Scientist: The target is a YolD-like family protein from Psychrobacillus, possibly one domain of it: MLIFLKSPPLLGHAIEETINIGIKRKCEVILKIWEDGRTNVRGGMIENVDLYRRTLQLDDPFGLHTFQLDDIIDVTATE

The starting nanobody, numbered sequentially, is: DVQLVESGGGLVQPGGSLRLSCAASGRISGVLSSGWFRQAPGKAREFVVAIDSGDGTNDAVSLEGRFTISRDNAKNTVYLQINSLRPEDTAVYYCASAFIVIDPITGRPRLRTYWGQGTLVTVSS

The two are predicted to dock like this:
């Protein structure tokens, strides 16, 4: 399901495009996220994006993790 | 490639403590998350505790905080401190780590999760 097709973009255009790619292709993504007062890197499958609550859920081998969309600095799709 | 090796398992008495180690070696571009799982005889493997790239931790609530994870990035080693050991903690303990590795053919980053061979912890009186 493509989530960020509507204009204007809610996040930076490149970030929204990559999130849509990760969801459409069901591929793992690498997120660069501001959290706990620092920049952190996370990886996994995008399980859900909630535009109303402005959250993204990422699934990895250790569990399901929720991040604020506003804290996402960068997204890379792994192919 | 990447290999994980657990160590530190053994026989301990109830109420004792044990520290397990998980050393990573190989071609690593970036460390994402690491954690511990365990599998008791005749049971499914279960999650114990994990640590993320920012040192945030998450543990299984049923373990009552007796299991603490830590990491030494200089040594590429993750530790599990097990306190107040109970007979039901007897299991093979596995470490797992998610890494960013560079595909040598394409040069692109890939996510890879590796598992160790396991180390046995036996708690008996």
């Amino acid at each position: 399901m493509l989530i960020f097709l509507k204009s204007p973009p809610l996040l930076g255009h490149a970030i929204e495009e990559t999130i849509n790619i990760g969801i459409k292709r069901k591929c793992e993504v690498i997120l660069k996220i501001w959290e706990d007062g620092r920049t952190n890197v996370r990886g996994g499958m995008i399980e859900n994006v909630d535009l109303y609550r402005r959250t993204l859920q990422l699934d990895d081998p250790f569990g399901l993790h929720t991040f604020q969309l506003d804290d996402i600095i960068d997204v890379t799709a792994t192919e | 490639d990447v290999q994980l090796v657990e160590s530190g398992g053994g026989l301990v008495q109830p109420g004792g403590s044990l520290r397990l180690s998980c050393a990573a070696s190989g071609r690593i571009s970036g460390v994402l998350s690491s954690g511990w799982f365990r599998q008791a005889p005749g049971k499914a493997r279960e999650f114990v505790v994990a640590i993320d790239s920012g040192d945030g931790t998450n543990d299984a609530v049923s373990l009552e905080g007796r299991f603490t994870i830590s990491r030494d990035n200089a040594k590429n080693t993750v530790y599990l401190q097990i306190n107040s050991l109970r007979p039901e903690d007897t299991a093979v303990y596995y470490c797992a780590s998610a890494f960013i590795v560079i595909d040598p053919i394409t040069g692109r980053p890939r996510l890879r999760t590796y598992w160790g061979q396991g180390t046995l912890v036996t708690v008996s009186s």

Colleague: All structures and outcomes here are computed rather than measured, with each effect taken from a comparison of predicted interfaces.

Scientist: What does the replacement S34F, in the binder's CDR1, do?

Colleague: It is expected to reduce affinity greatly. The serine only grazes target F62, and with phenylalanine there is no reliable predicted complex. The ring may be too bulky for this spot. The starting design remains the parent.

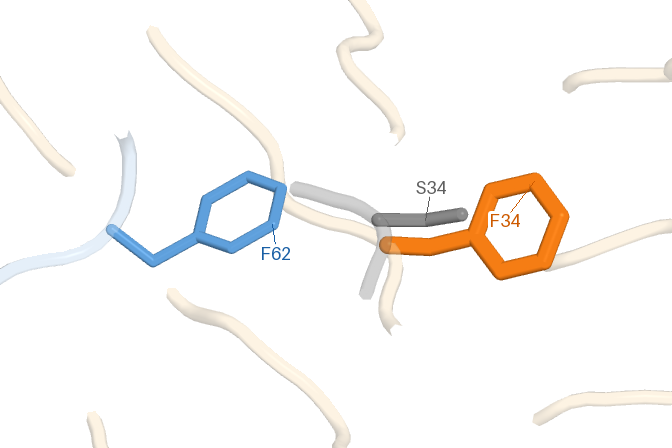
S34F near target F62, with the old side chain gray, the new one orange and target residues blue. Throughout, dashed lines are the polar contacts of just the one model drawn; the text follows the consensus of the predictions, so the two can differ.

Scientist: And S33G, S53L and A98T together, one in each CDR?

Colleague: Computed binding is about unchanged, so the parent stays. Binder position 33 goes from packing against target F62 to brushing it. Position 53 loses its faint contact with target N40 and V41, while T98 adds a light touch on target P61. Binder D52 also comes near the like charge of target D60. Small effects may be cancelling.

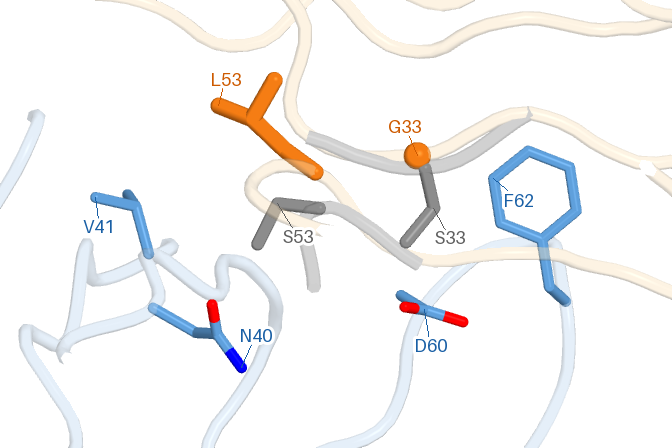
S53L and S33G with target N40, V41, D60 and F62.

Scientist: What about lysine at 34, S34K?

Colleague: That design is inferior by the score. Again the light contact with target F62 gives way to an uncertain placement of the binder. A flexible, charged side chain fares poorly as well as a ring, which suggests that this position needs something small.

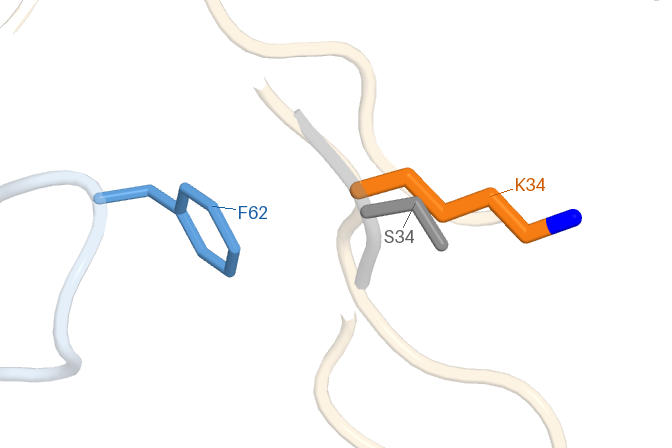
S34K beside target F62.

Scientist: How does D52H in CDR2 fare?

Colleague: Computed binding goes up sharply, and this design becomes the parent. The aspartate forms a salt bridge with target R42, but also sits near the negative charge of target E35. Histidine still packs on R42, hydrogen-bonds to it and adds packing on target F62, while binder S53 settles against target V41. I infer that the extra packing and the relief of repulsion outweigh the salt bridge.

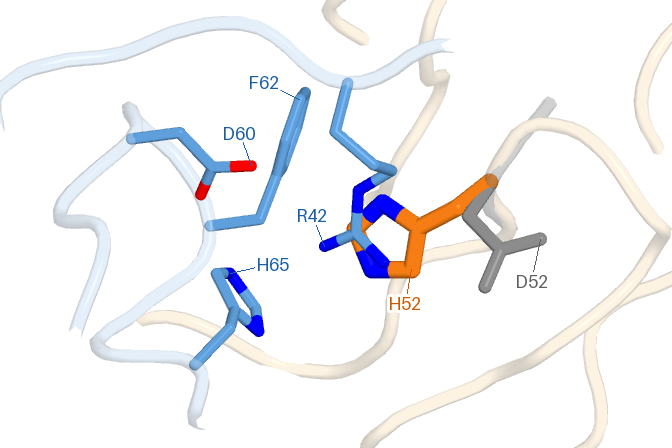
D52H with target R42, D60, F62 and H65.

Scientist: What happens with R108H in CDR3?

Colleague: The calculation is essentially indifferent, and the parent is kept. Both side chains merely skim target E79, so the arginine's charge seems to contribute little. Binder H52 also loses its hydrogen bond to target R42, which hints that this bond alone is not decisive.

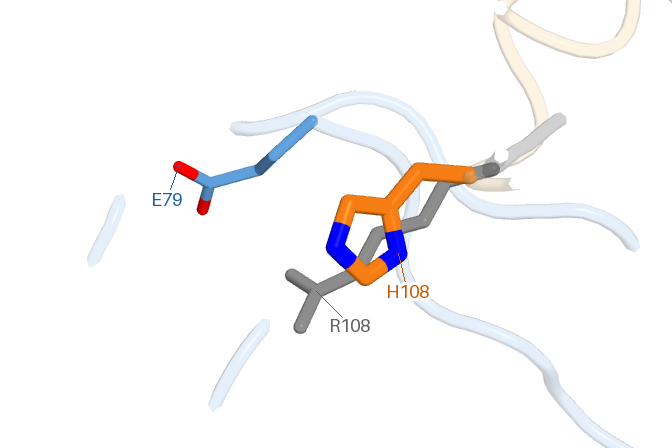
R108H near target E79.

Scientist: And N58Y in CDR2?

Colleague: It is disfavored by the calculation. The asparagine hydrogen-bonds to the backbone of target F62, whereas tyrosine packs on target H65 instead. Binder H52 also stops packing on F62, and binder S53 on target V41. The new aromatic contact apparently cannot repay those losses.

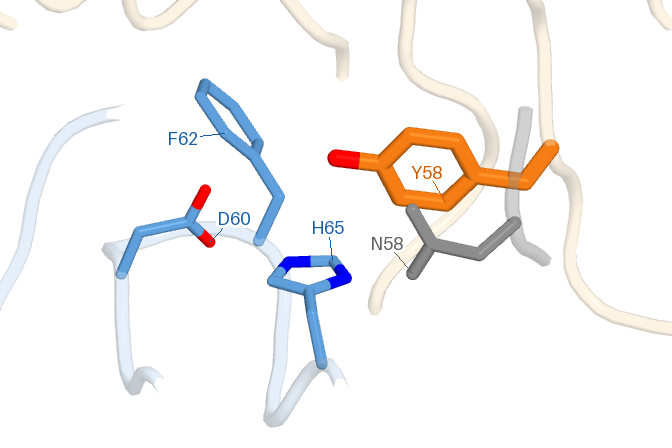
N58Y with target D60, F62 and H65.

Scientist: What comes of L32N and S33G in CDR1, with G54D in CDR2?

Colleague: Computed binding goes down steeply. Binder position 32 trades hydrophobic packing on target V41 for hydrogen bonds to target D60 and the G43 backbone. G33 has only faint contact with target D60 and F62, and position 54 loses its backbone hydrogen bond to target N40.

The binder shifts, too. Its H52 leaves target R42 for H65 and the F62 backbone, and its F47 comes off F62. The new polar contacts seem a poor exchange, though no single replacement can be blamed.

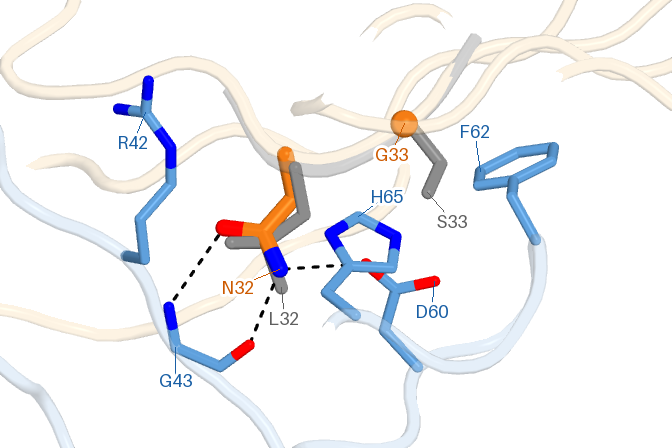
L32N and S33G with target R42, G43, D60, F62 and H65, the old binder laid onto the new pose.

Scientist: How does glutamine do at 52, H52Q?

Colleague: It is far inferior by the score. Where histidine packs on target R42 and F62, glutamine makes only glancing contacts with those two, D60 and H65. Binder S53 loses its hold on target V41, and binder N58 its bond to the F62 backbone. A compact ring may seat the whole loop in a way a flexible amide cannot.

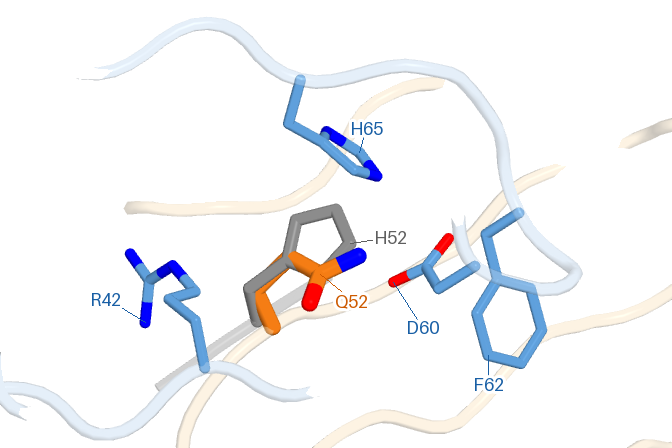
H52Q with target R42, D60, F62 and H65.

Scientist: What about G35Q, S53A and A96K, spread over the three CDRs?

Colleague: They are expected to reduce affinity severely, and no dependable complex emerges. In the parent, binder G35 and A96 both lie by target F62, while S53 packs on target N40 and V41 and hydrogen-bonds to the V41 backbone. Long polar side chains could crowd F62, and alanine has no hydroxyl, but these effects can't be separated.

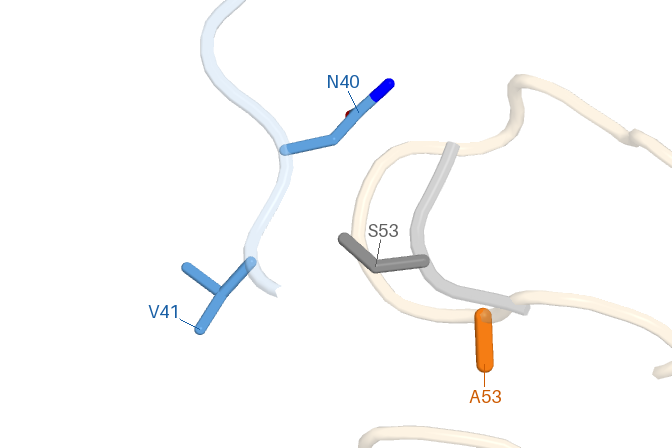
S53A with target N40 and V41, the variant laid onto the earlier design's pose.

Scientist: And G35A and S53Q, with P109V in CDR3?

Colleague: This design is strongly disfavored, and its placement is unresolved. The replacements add a methyl near target F62, lengthen the side chain facing target N40 and V41, and remove a proline that packs on target I30. Proline also restrains a loop's shape, so there are several possible causes.

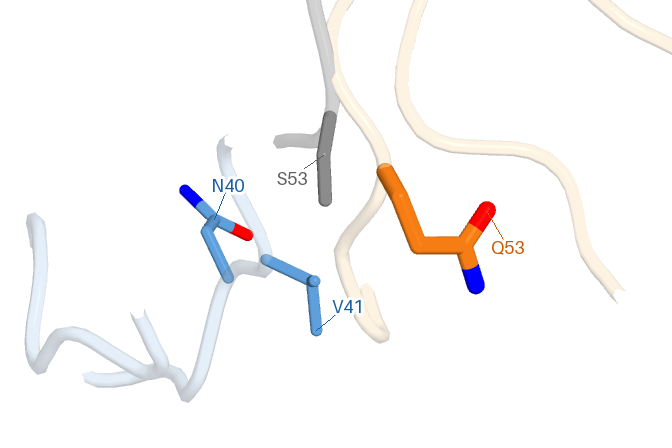
S53Q with target N40 and V41.

Scientist: What does asparagine do at 52, H52N?

Colleague: Computed binding goes down. Asparagine keeps the packing on target R42, but neither the hydrogen bond to it nor the packing on target F62. Binder S53 again loses its grip on target V41. Both amides are uncharged and both trail histidine, so avoiding a negative charge is probably only part of its advantage.

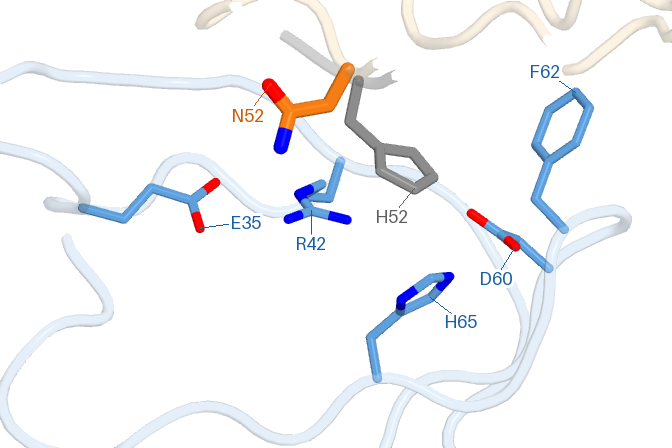
H52N with target E35, R42, D60, F62 and H65.

Scientist: How about A50L and S53I in CDR2, with T113G in CDR3?

Colleague: The design is much inferior by the score, with no trustworthy binding arrangement. Binder A50 already packs on target F62, so leucine may overfill that space. Isoleucine removes the hydroxyl by target V41, and glycine removes the side chain that rests on target P61. Any of these could contribute.

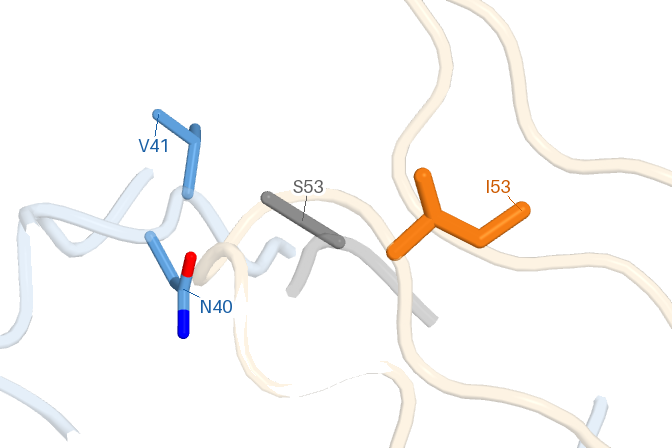
S53I with target N40 and V41, the variant laid onto the earlier design's pose.

Scientist: And S34Y, H52T and S53T?

Colleague: A large reduction in affinity is expected, and the binder finds no convincing position. The design loses the histidine ring against target R42 and F62, and adds a branch beside target N40 and V41. Tyrosine at 34 resembles the phenylalanine that fares so badly alone, so this says little about either threonine.

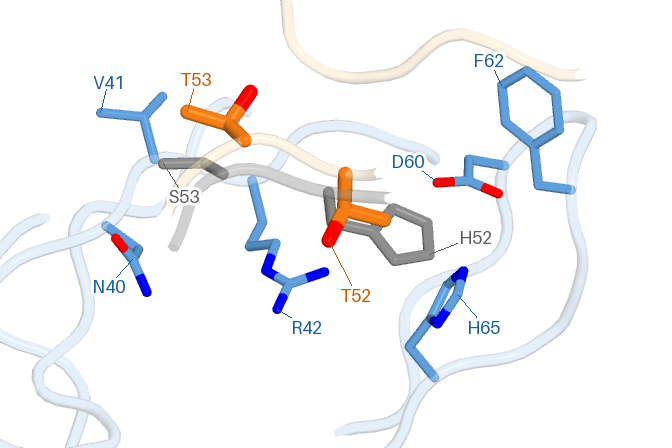
H52T and S53T with target N40, V41, R42, D60, F62 and H65.

Scientist: What do G35L, S53N and I100L give?

Colleague: Computed binding falls a long way, and the predicted complex is again unreliable. Leucine at 35 adds bulk near target F62, asparagine changes the polar group facing target N40 and V41, and position 100 changes shape where it packs on target I30. Crowding at 35 is plausible, but this design does not isolate it.

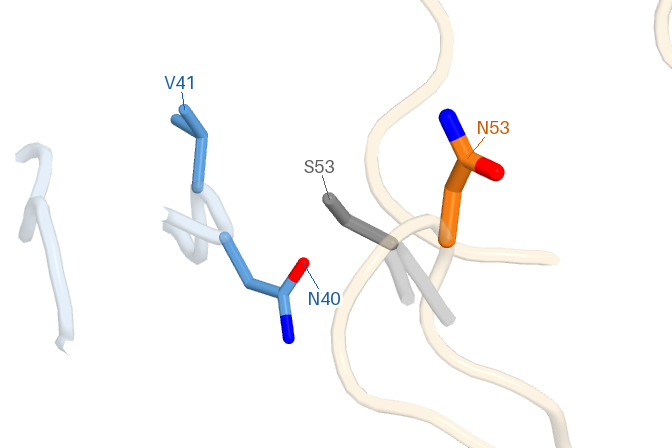
S53N with target N40 and V41, the variant laid onto the earlier design's pose.

Scientist: What about G35I alone?

Colleague: It is heavily disfavored by the calculation. Glycine just brushes target F62, and isoleucine there is enough to leave the binder without a credible pose. The glycine may leave room for the target's ring, or help the nanobody keep its local shape. That makes position 35 a suspect in the earlier combinations that enlarge it.

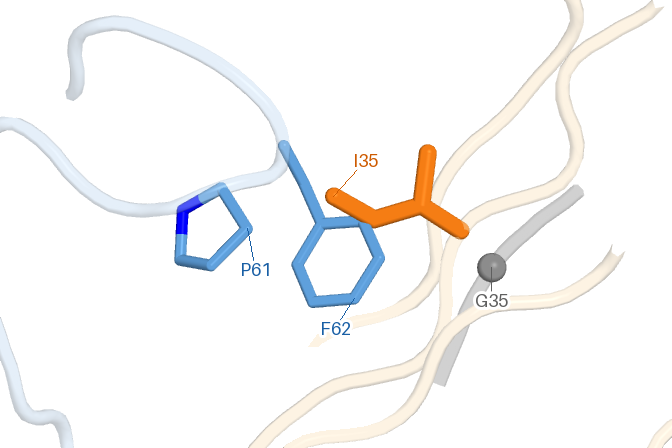
G35I with target P61 and F62, the variant laid onto the earlier design's pose.

Scientist: And isoleucine at 33, S33I?

Colleague: It is expected to reduce affinity markedly. Isoleucine packs on target F62 as serine does, and binder L32 gains contact with target R42. But binder H52 loses its bond to R42 and its packing on F62, and binder S53 stops packing on target V41. The larger side chain seems to displace CDR2.

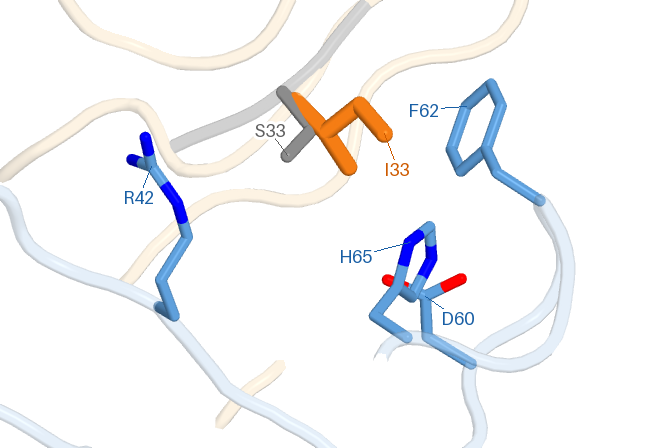
S33I with target R42, D60, F62 and H65.

Scientist: How do L32I, S53N and A98L fare together?

Colleague: The design is superior by the score and becomes the parent, carrying D52H along. Binder I32 keeps the packing on target V41 and extends it to R42. N53 preserves serine's packing on target N40 and V41 and its bond to the V41 backbone. At 98, an alanine that hardly reaches target F62 becomes a leucine packed on target P61.

The added nonpolar contact is a likely reason, though the credit can't be divided. Asparagine at 53 is evidently acceptable here, so its earlier poor showing probably reflects its companions.

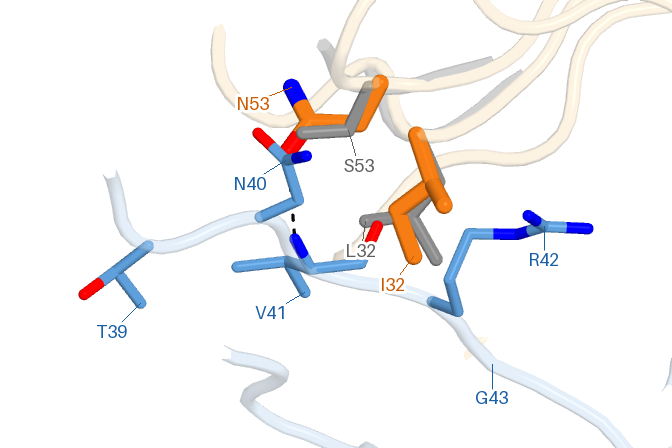
S53N and L32I with target T39, N40, V41, R42 and G43.

Scientist: What does L98F do to that parent?

Colleague: Computed binding goes down, so leucine stays. Phenylalanine keeps the packing on target P61 and also reaches target G43, G44 and D60. Those contacts don't explain the decline by themselves. Perhaps the rigid ring fits awkwardly or shields the charged D60 from water.

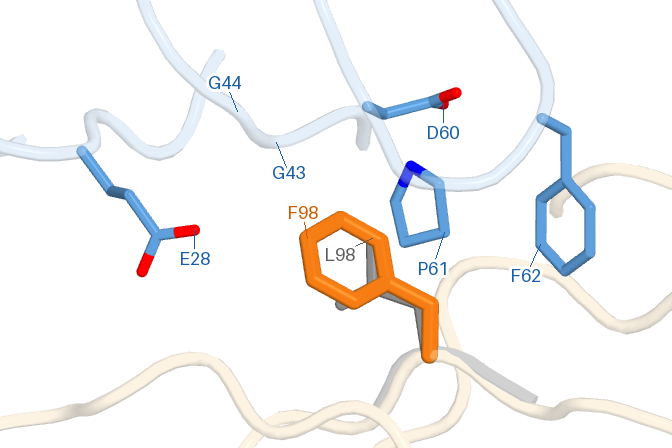
L98F with target E28, G43, G44, D60, P61 and F62.

Scientist: And G35V and N53L, with S97G in CDR3?

Colleague: That combination is strongly disfavored. Binder V35 and T113 now pack on target F62, but binder S33, F47 and A50 all lose their packing on it. L53 still meets target V41, with a backbone-to-backbone hydrogen bond, but leaves N40. Position 97 only grazes F62, before and after. Valine may push the target's ring out of its pocket, though its effect is not isolated.

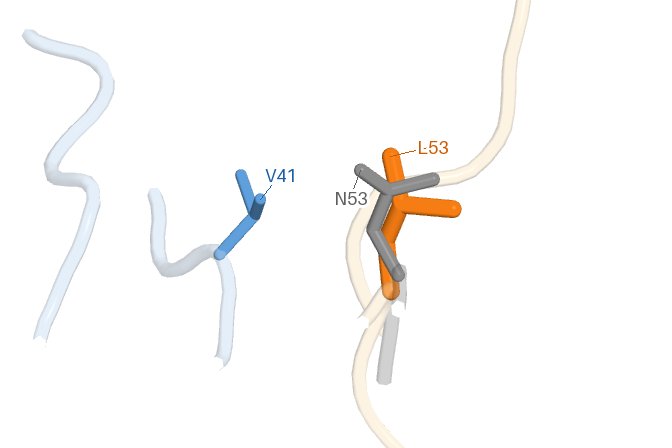
N53L with target V41, the old binder laid onto the new pose.

Scientist: Which design is best overall?

Colleague: The one with L32I, D52H, S53N and A98L. It is far superior to the start by the score, and its interface is predicted with confidence: DVQLVESGGGLVQPGGSLRLSCAASGRISGVISSGWFRQAPGKAREFVVAIHNGDGTNDAVSLEGRFTISRDNAKNTVYLQINSLRPEDTAVYYCASLFIVIDPITGRPRLRTYWGQGTLVTVSS

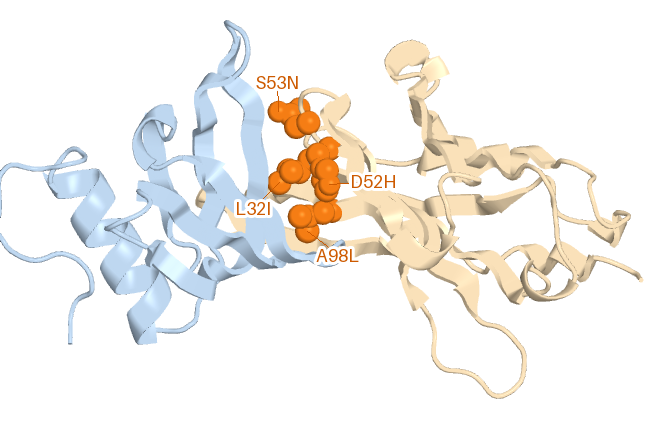
The whole final complex, with the target pale blue, the binder pale orange and side chains that differ from the start as orange spheres.

Scientist: So what does this target want from a binder?

Colleague: The predictions favor a pocket for target F62, lined by binder S33, A50, H52 and A96 and the framework aromatics F37 and F47. Small residues nearby matter too, so keep serine at 33 and 34 and glycine at 35. At 52 they favor histidine, which spans target R42 and F62, over aspartate or either amide. Asparagine at 58 supplies a hydrogen bond to the F62 backbone.

Along the target's strand from N40 to R42, the favored design has a hydrophobic residue at 32 and a small polar one at 53 that can bond to the V41 backbone. In CDR3, L98 and T113 cover target P61, while I100, P109 and L111 cover target I30, although those last positions are not tested singly.

The predictions argue against bulk at 33, 34 or 35, an aromatic ring at 58 or 98, and new contacts that come at the cost of the existing fit around target V41, R42 and F62.